# Antibody Fv variants against Moesin/ezrin/radixin homolog 1

The target is Moesin/ezrin/radixin homolog 1: MPKAVNVRVTTIDAELEFAIQPNTTGKQLFDQVVKTIGLREIWFFGLQYTDTKSFSTWLKLNKKVMVQDVKKESPLQFKFRAKFYPEDVAEELIQDITLRLFYLQVLSVDTHDGWTIGKYLNFNCQQQ

The starting Fv, numbered sequentially along each chain: VH: QVQLQESGPGLVKPSQTLSLTCSFSGFSLSTPFVGVGWIRQPSGKGLEWLAYITSNDKKYYNPSLKSRLTISKDTSKNQVSLKITSVTAADTAVYFCARIVLYVMDYWGQGTLVTVSS VL: DIQMTQSTSSLSASVGDRVTITCRASQRIGSSLAWYQQKPGKAVKLLIYYRAYLQSGVPSRFSGSGSGTDYTLTISSLQQEDFATYFCQQSRSNSFTFGQGTKLEIK

Predicted structure:
């Protein structure tokens, strides 16, 4: 039997730990995260990892986690972050947790954490 | 530290244009979903939102006052300005600016009194 | 336009009391509600955002709740420094409306 792999997923305000199998897909890990935090408005979010070249990279959900170029460490490290931002947050989002995650992520950029929301595509920008 | 400070004329005559400036520090209007808004409070009364401008230059106005309001920004100077045309005694109030992040007014200035009087 | 009503304009209470301030929206606003504290000579202070989240640096004795059109701010054990005027505010549809305010006086 393949040995389970320990994973740590950090949201902007929480730290979650999971055990995954070598064949676990990015989607399966993502689904565990959103179920754990009670998030239903999931379209805007993704899992980010540091690759073996030290670049930040978005986990592909349709592929196995272990075939992606995740930095080898124990536990494996992922960040749960908004990847896309809706143009009109007040009109498009209804969950408290969704609004809080967006708000805290904007604040982390504003506190000079080195993470810029402008690097993530505006979800509605391409519909003009 | 996030700080905002209002400046204005103190006294304005009826029918003139009231011009207000919000100078801020500790944040930038180049950050997505960050903006600055204006709120006023007549003596002994409640708070009334006037206008709000975002980092991507979207502008929102209180509908009851929209025809008289103009909001603008100067990102390089960290300033937001509000103009109110055709003022009357009803525009006498303390005027506040506030940072707005995803519809949360998390930091406010101390306010500046503007009196409309002949 | 969404109207916010704070039916109590003034309220007196003693240090240590549990105090509840209410706010009603003219239509459903969901999580788009905040609470502010205003003291004379001080900047307005955010207490609660998105209905129930406590702003950083605000004492844990403050809490917010509500659903549909009815919202409350609760102070679990009133302190001397809590005398102030409290405003609710809605932020739905890129528009902001405040309640009339509730002045809390310490007896």
């Amino acid at each position: 039997m393949p040995k389970a792999v320990n994973v740590r997923v950090t949201t902007i305000d929480a730290e979650l730990e999971f055990a995954i199998q070598p064949n676990t897909t990015g989607k399966q890990l993502f689904d565990q995260v959103v179920k754990t935090i009670g998030l239903r408005e999931i379209w805007f979010f993704g899992l980010q990892y540091t690759d073996t070249k030290s670049f930040s990279t978005w986990l592909k959900l349709n592929k196995k986690v272990m075939v992606q170029d995740v930095k080898k460490e124990s536990p494996l490290q992922f960040k749960f972050r908004a990847k896309f931002y809706p143009e009109d947050v007040a009109e498009e989002l209804i969950q408290d947790i969704t609004l809080r995650l967006f708000y805290l992520q904007v604040l982390s950029v504003d506190t000079h954490d080195g993470w810029t929301i402008g690097k993530y595509l505006n979800f509605n920008c391409q519909q003009q | 530290q996030v700080q905002l400070q209002e400046s204005g004329p103190g006294l304005v005559k009826p029918s003139q244009t009231l011009s207000l400036t919000c100078s801020f520090s500790g944040f930038s209007l180049s950050t997505p979903f960050v903006g600055v808004g204006w709120i006023r409070q007549p003596s002994g009364k409640g708070l009334e939102w006037l206008a709000y401008i975002t980092s991507n230059d979207k502008k929102y106005y209180n509908p009851s006052l929209k025809s008289r309001l103009t909001i603008s920004k100067d990102t390089s100077k960290n300033q937001v300005s509000l103009k109110i045309t055709s003022v009357t005694a009803a525009d006498t109030a303390v005027y506040f600016c506030a940072r707005i992040v995803l519809y949360v007014m998390d930091y406010w200035g101390q306010g500046t009194l503007v009196t409309v009087s002949s | 336009d969404i109207q916010m009503t704070q039916s109590t304009s003034s309220l007196s209470a003693s240090v240590g009391d549990r105090v509840t301030i209410t706010c009603r929206a003219s239509q459903r606003i969901g999580s788009s509600l905040a609470w502010y504290q205003q003291k004379p000579g001080k900047a307005v202070k955010l207490l609660i955002y998105y209905r129930a989240y406590l702003q950083s640096g605000v004492p844990s004795r403050f809490s917010g709740s509500g659903s549909g059109t009815d919202y409350t701010l609760t102070i679990s054990s009133l302190q001397q420094e809590d005398f102030a005027t409290y405003f609710c505010q809605q932020s739905r549809s890129n528009s902001f409306t405040f309640g009339q305010g509730t002045k809390l006086e310490i007896k």

All structures and binding effects described here are computed, not measured.

## Heavy K58->Y and D106->F

Combining heavy K58->Y with D106->F is predicted to destabilize the complex, so the start remains the incumbent. Heavy K58 in CDR-H2 has no lasting target contact, while heavy D106 in CDR-H3 hydrogen-bonds to target Y103. Losing that bond is a plausible cause, but the mutant cannot be placed reliably on the target.

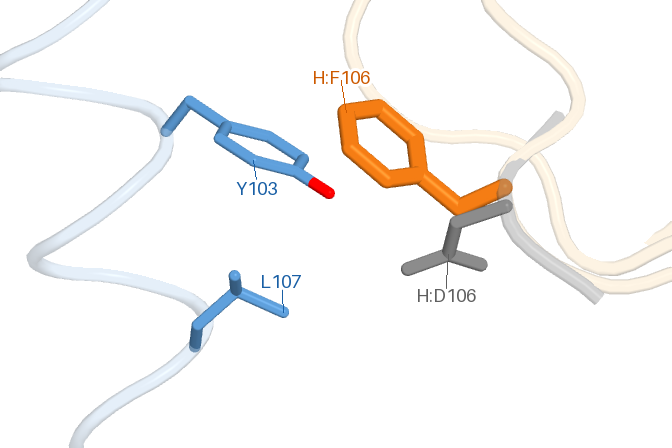
Heavy D106->F overlaid on the incumbent's pose, with the old side chain gray, the new one orange, and target Y103 and L107 blue. The close-ups each come from a single predicted structure, whose polar contacts are dashed; the discussion ignores those that don't recur across predictions.

## Heavy R99->G and light S31->T

The mutant with heavy R99->G and light S31->T ranks lower. Heavy R99 in CDR-H3 only grazes target L107, whereas light S31 in CDR-L1 rests against target D96 and hydrogen-bonds to it. The new binding geometry is uncertain, and neither replacement can be blamed individually.

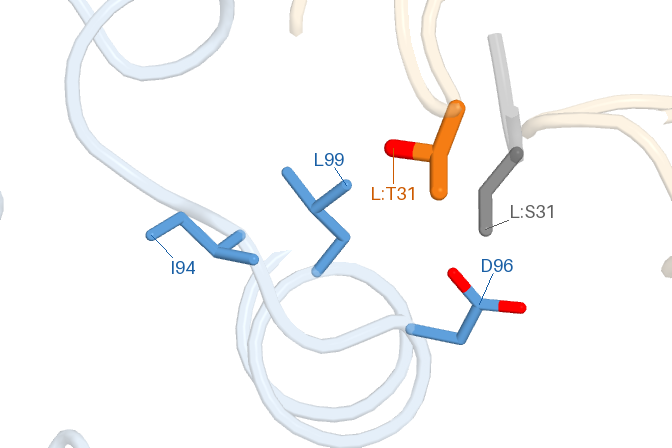
Light S31->T with target I94, D96 and L99.

## Heavy V104->S

Predicted affinity decreases with heavy V104->S. This CDR-H3 valine lies against target Y103. The small, polar serine probably covers the ring less well, although the mutant has no dependable pose to confirm this.

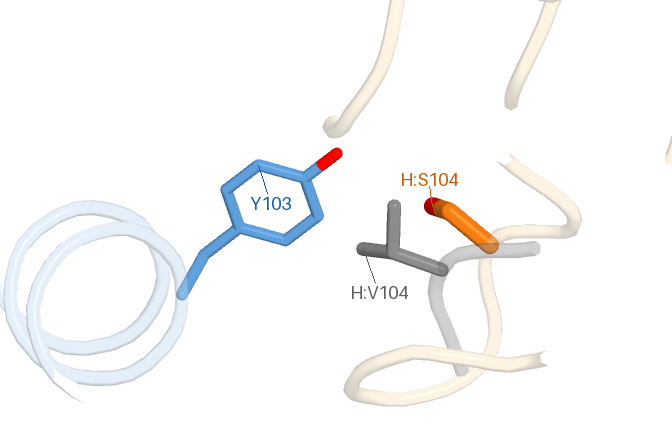
Heavy V104->S beside target Y103.

## Light S32->Y

Light S32->Y is predicted to stabilize the complex, and the mutant becomes the incumbent. The CDR-L1 serine makes no persistent contact. Tyrosine reaches target A90 and L99 and hydrogen-bonds to the backbone of target V89 and L93, suggesting that its ring fills vacant space while its hydroxyl anchors it. Nearby, light S31 gains a bond to the backbone of target D96, while light S93 loses one to target E91.

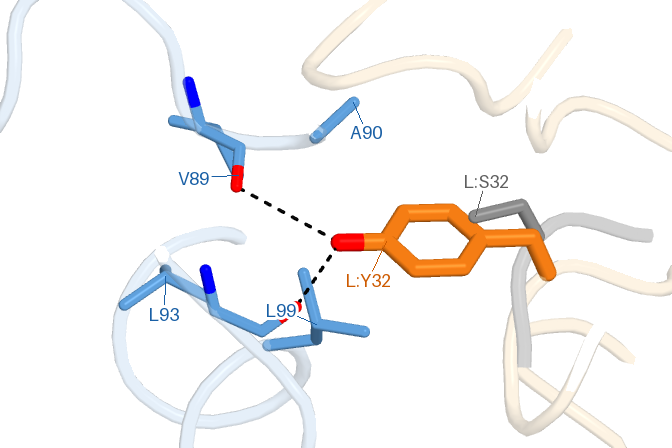
Light S32->Y with target V89, A90, L93 and L99.

## Light A52->R and Q55->I

With light A52->R and Q55->I, predicted affinity increases, and both CDR-L2 replacements are kept. Unlike alanine, light R52 reaches target D96, forming a salt bridge alongside that of light R51. Light position 55 only brushes target Y103 before and after. The added charge pairing is the likelier explanation, though it is not tested alone.

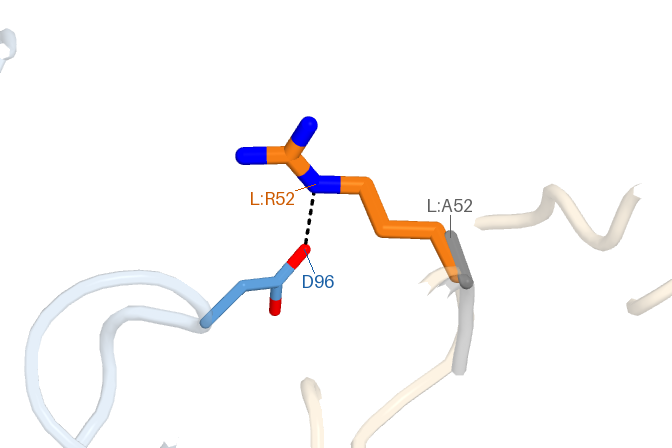
Light A52->R beside target D96.

## Light S31->R

The light S31->R mutant is expected to be a weaker binder. Serine hydrogen-bonds to target D96 and the backbone of target I94 and D96. Arginine keeps the I94 bond and forms a salt bridge with D96, but neighboring light Y32 trades its backbone bonds with target V89 and L93 for one with A90. Disturbing that tyrosine may cost more than the salt bridge returns.

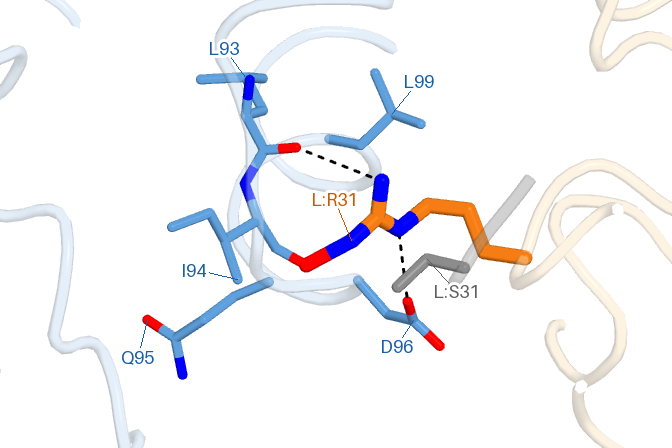
Light S31->R with target L93, I94, Q95, D96 and L99.

## Heavy V101->M and light R51->N

Together, heavy V101->M and light R51->N are predicted to destabilize the complex. In CDR-H3, methionine retains valine's contacts with target Y103 and V106 but loses L107. In CDR-L2, neutral asparagine gives up the salt bridge to target D96. Either loss could be responsible.

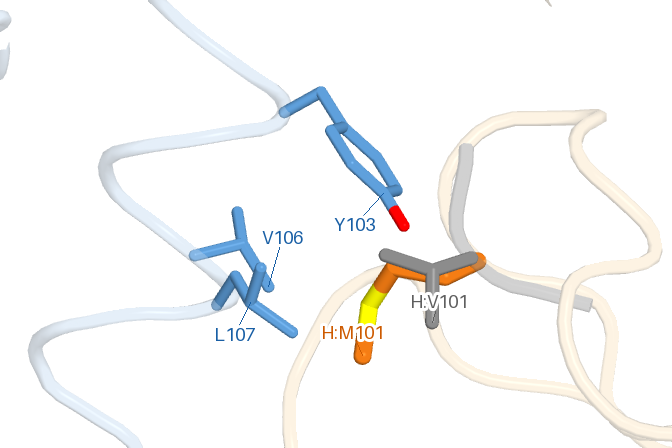
Heavy V101->M with target Y103, V106 and L107.

## Heavy L102->V and light R52->S

Pairing heavy L102->V with light R52->S decreases predicted affinity. The shorter valine in CDR-H3 still meets target V89, Y103 and V106 but no longer reaches F102. Serine hardly contacts target D96 and cannot replace arginine's salt bridge. Reduced packing and lost charge pairing may both contribute.

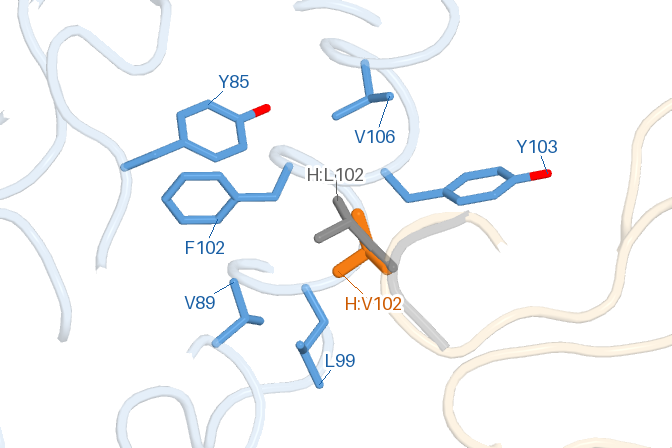
Heavy L102->V with target V89, F102, Y103 and V106.

## Heavy L102->V and Y103->R

Heavy L102->V with Y103->R is expected to give a stronger binder, which becomes the incumbent. Here valine keeps leucine's contacts, including target F102, and arginine lies against target V89 and A90 as tyrosine does. Heavy D106 gains packing against target Y103, and light Y50 against target D96.

The same valine appears in the preceding, lower-ranked mutant, so its partner replacement seems to matter. Arginine may suit the negative charge around target D88, but no salt bridge appears, and the contacts do not clearly explain the gain.

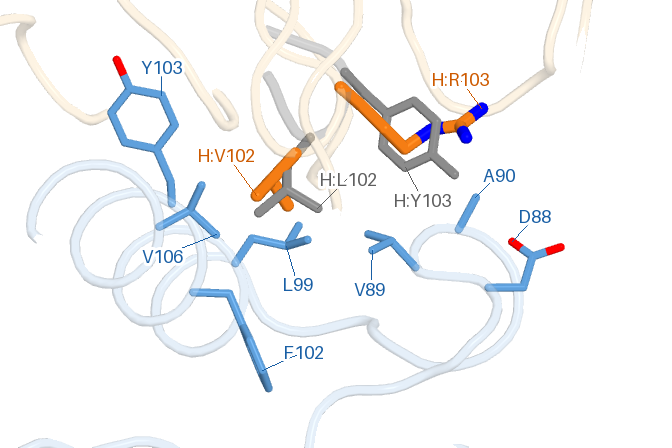
Heavy L102->V and Y103->R with target D88, V89, A90, F102, Y103 and V106.

## Light S31->Y

Predicted affinity decreases sharply with light S31->Y. The ring lies along target I94, Q95 and D96, but serine's hydrogen bonds to the target backbone disappear. Light Y32 also loses its bond to target L93, and a new salt bridge between heavy R103 and target D88 does not compensate. As with arginine at light 31, bulk appears to disrupt a closely fitted polar network.

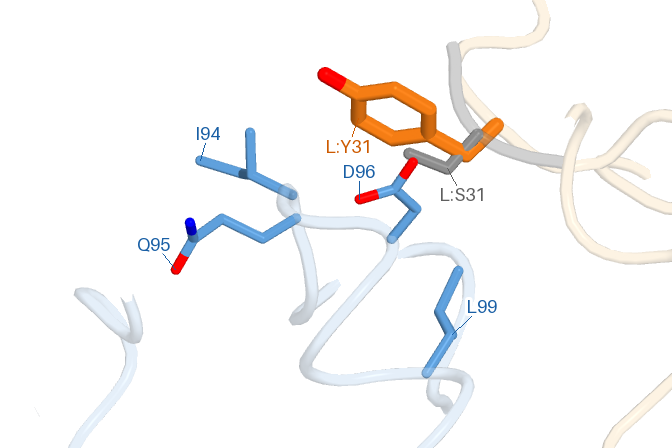
Light S31->Y with target I94, Q95, D96 and L99.

## Light Y50->F and Y53->V

The mutant carrying light Y50->F and Y53->V ranks lower than the incumbent. In CDR-L2, phenylalanine keeps target L99 and R100 but loses D96 and Y103, while valine keeps target R100 but loses D96 and I97. The hydrogen bonds from light Y49 to target R100 and from light S31 to the target D96 backbone also go. Thinner coverage of this helix probably explains the result, with each replacement's share unknown.

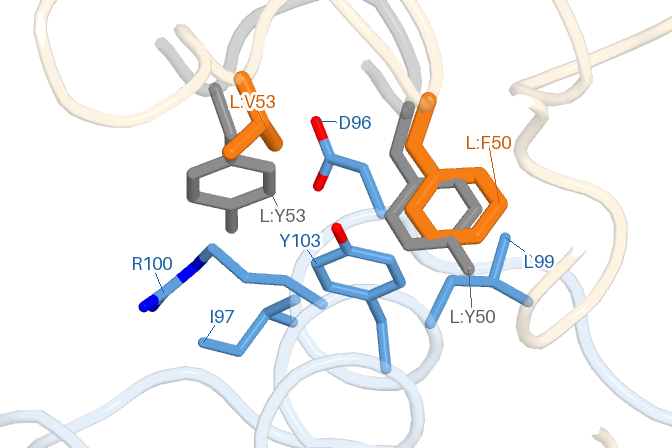
Light Y50->F and Y53->V with target D96, I97, L99, R100 and Y103.

## Heavy V101->I and D106->L

Heavy V101->I plus D106->L is predicted to destabilize the complex. Isoleucine preserves valine's contacts with target Y103, V106 and L107. Leucine only skims the target and cannot make aspartate's hydrogen bond to target Y103, which makes it the more likely cause.

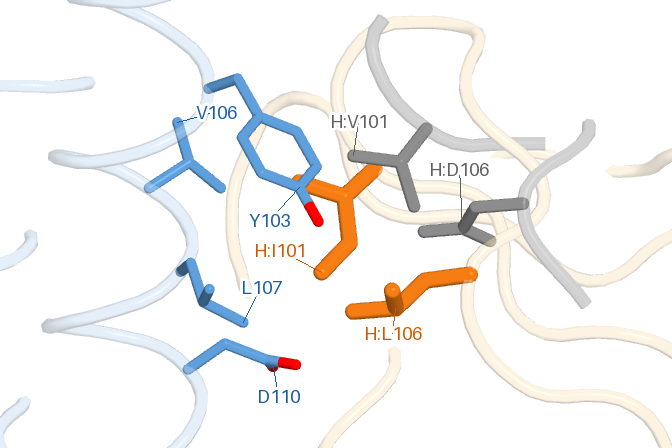
Heavy V101->I and D106->L with target Y103, V106, L107 and D110.

## Light L54->K

Light L54->K leaves predicted affinity essentially unchanged, and the incumbent stays. Neither side chain engages the target steadily from this CDR-L2 position, so the added charge presumably finds no partner.

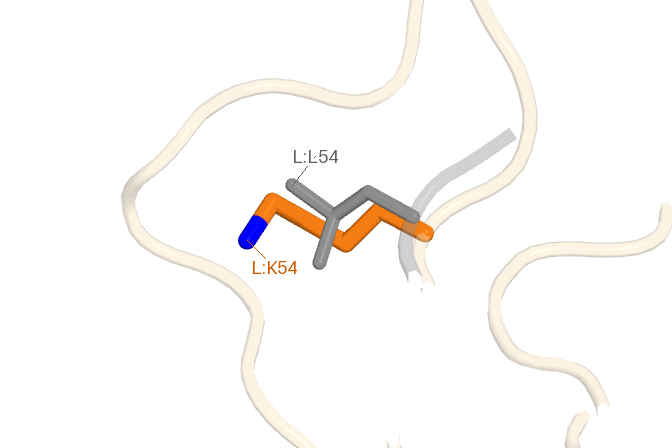
Light L54->K, with no target residue close enough to draw.

## Heavy F33->L

The heavy F33->L mutant ranks higher and takes over as the incumbent. Phenylalanine in CDR-H1 contacts target Y85, P86, V89 and V106, of which leucine keeps only Y85 and V106. Heavy V102 also loses contact with target V106. The smaller side chain may fit with less strain, but the contacts alone do not account for the improvement.

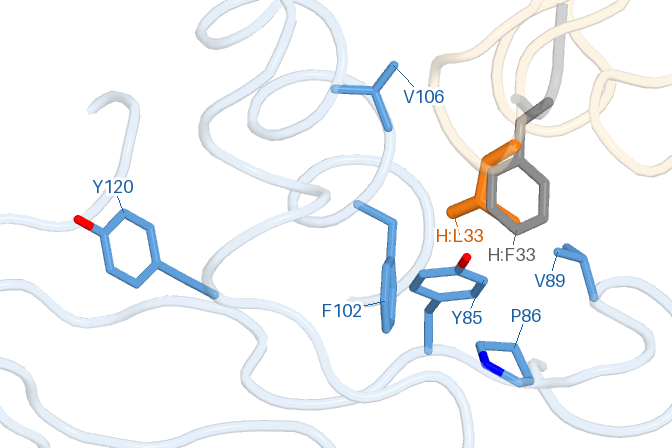
Heavy F33->L with target Y85, P86, V89, F102, V106 and Y120.

## Light Y53->A

With light Y53->A, the mutant ranks about level with the incumbent and is not adopted. Tyrosine rests on target D96 and R100, whereas alanine scarcely reaches R100. Light R52 loses its packing against target D96 but keeps the salt bridge. The ring therefore seems dispensable in this background.

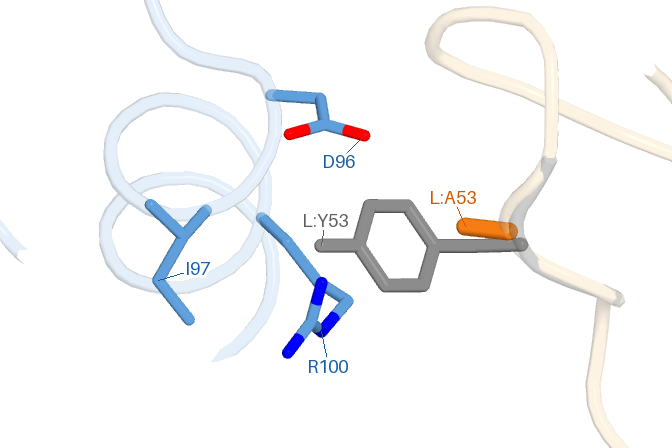
Light Y53->A with target D96, I97 and R100.

## Heavy F33->L, L102->V and Y103->R with light S32->Y, A52->R and Q55->I

The last incumbent carries these replacements and is the best design overall, ranking far higher than the start.

Its sequence: VH: QVQLQESGPGLVKPSQTLSLTCSFSGFSLSTPLVGVGWIRQPSGKGLEWLAYITSNDKKYYNPSLKSRLTISKDTSKNQVSLKITSVTAADTAVYFCARIVVRVMDYWGQGTLVTVSS VL: DIQMTQSTSSLSASVGDRVTITCRASQRIGSYLAWYQQKPGKAVKLLIYYRRYLISGVPSRFSGSGSGTDYTLTISSLQQEDFATYFCQQSRSNSFTFGQGTKLEIK

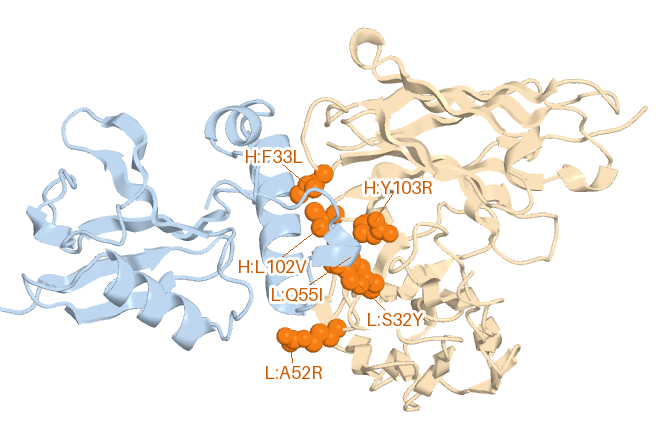
The final complex, with the target pale blue, the binder pale orange, and side chains that differ from the start as orange spheres.

## What the predictions favor

Along the target stretch from V89 to D96, the predictions favor hydrogen bonds to the backbone, supplied by tyrosine at light 32 and a small serine at light 31. Target D96 is best matched by positive charge at light R51 and R52, while light Y49 and Y50 cover the helix around target R100 and Y103.

The hydrophobic target surface formed by Y85, V89, F102, Y103, V106 and L107 suits modest aliphatic side chains: leucine at heavy 33 and valines at heavy 101, 102 and 104. Heavy D106 adds a hydrogen bond to target Y103, and heavy R103 covers target V89 and A90. Several of these preferences rest on paired replacements and remain tentative.

The predictions argue against bulk at light 31, serine at heavy 104 and, less directly, a hydrophobic residue at heavy 106 or removal of the salt bridges to target D96. Light 53 and 54 appear more tolerant. Extra contacts alone do not guarantee higher predicted affinity, particularly when they displace existing backbone hydrogen bonds.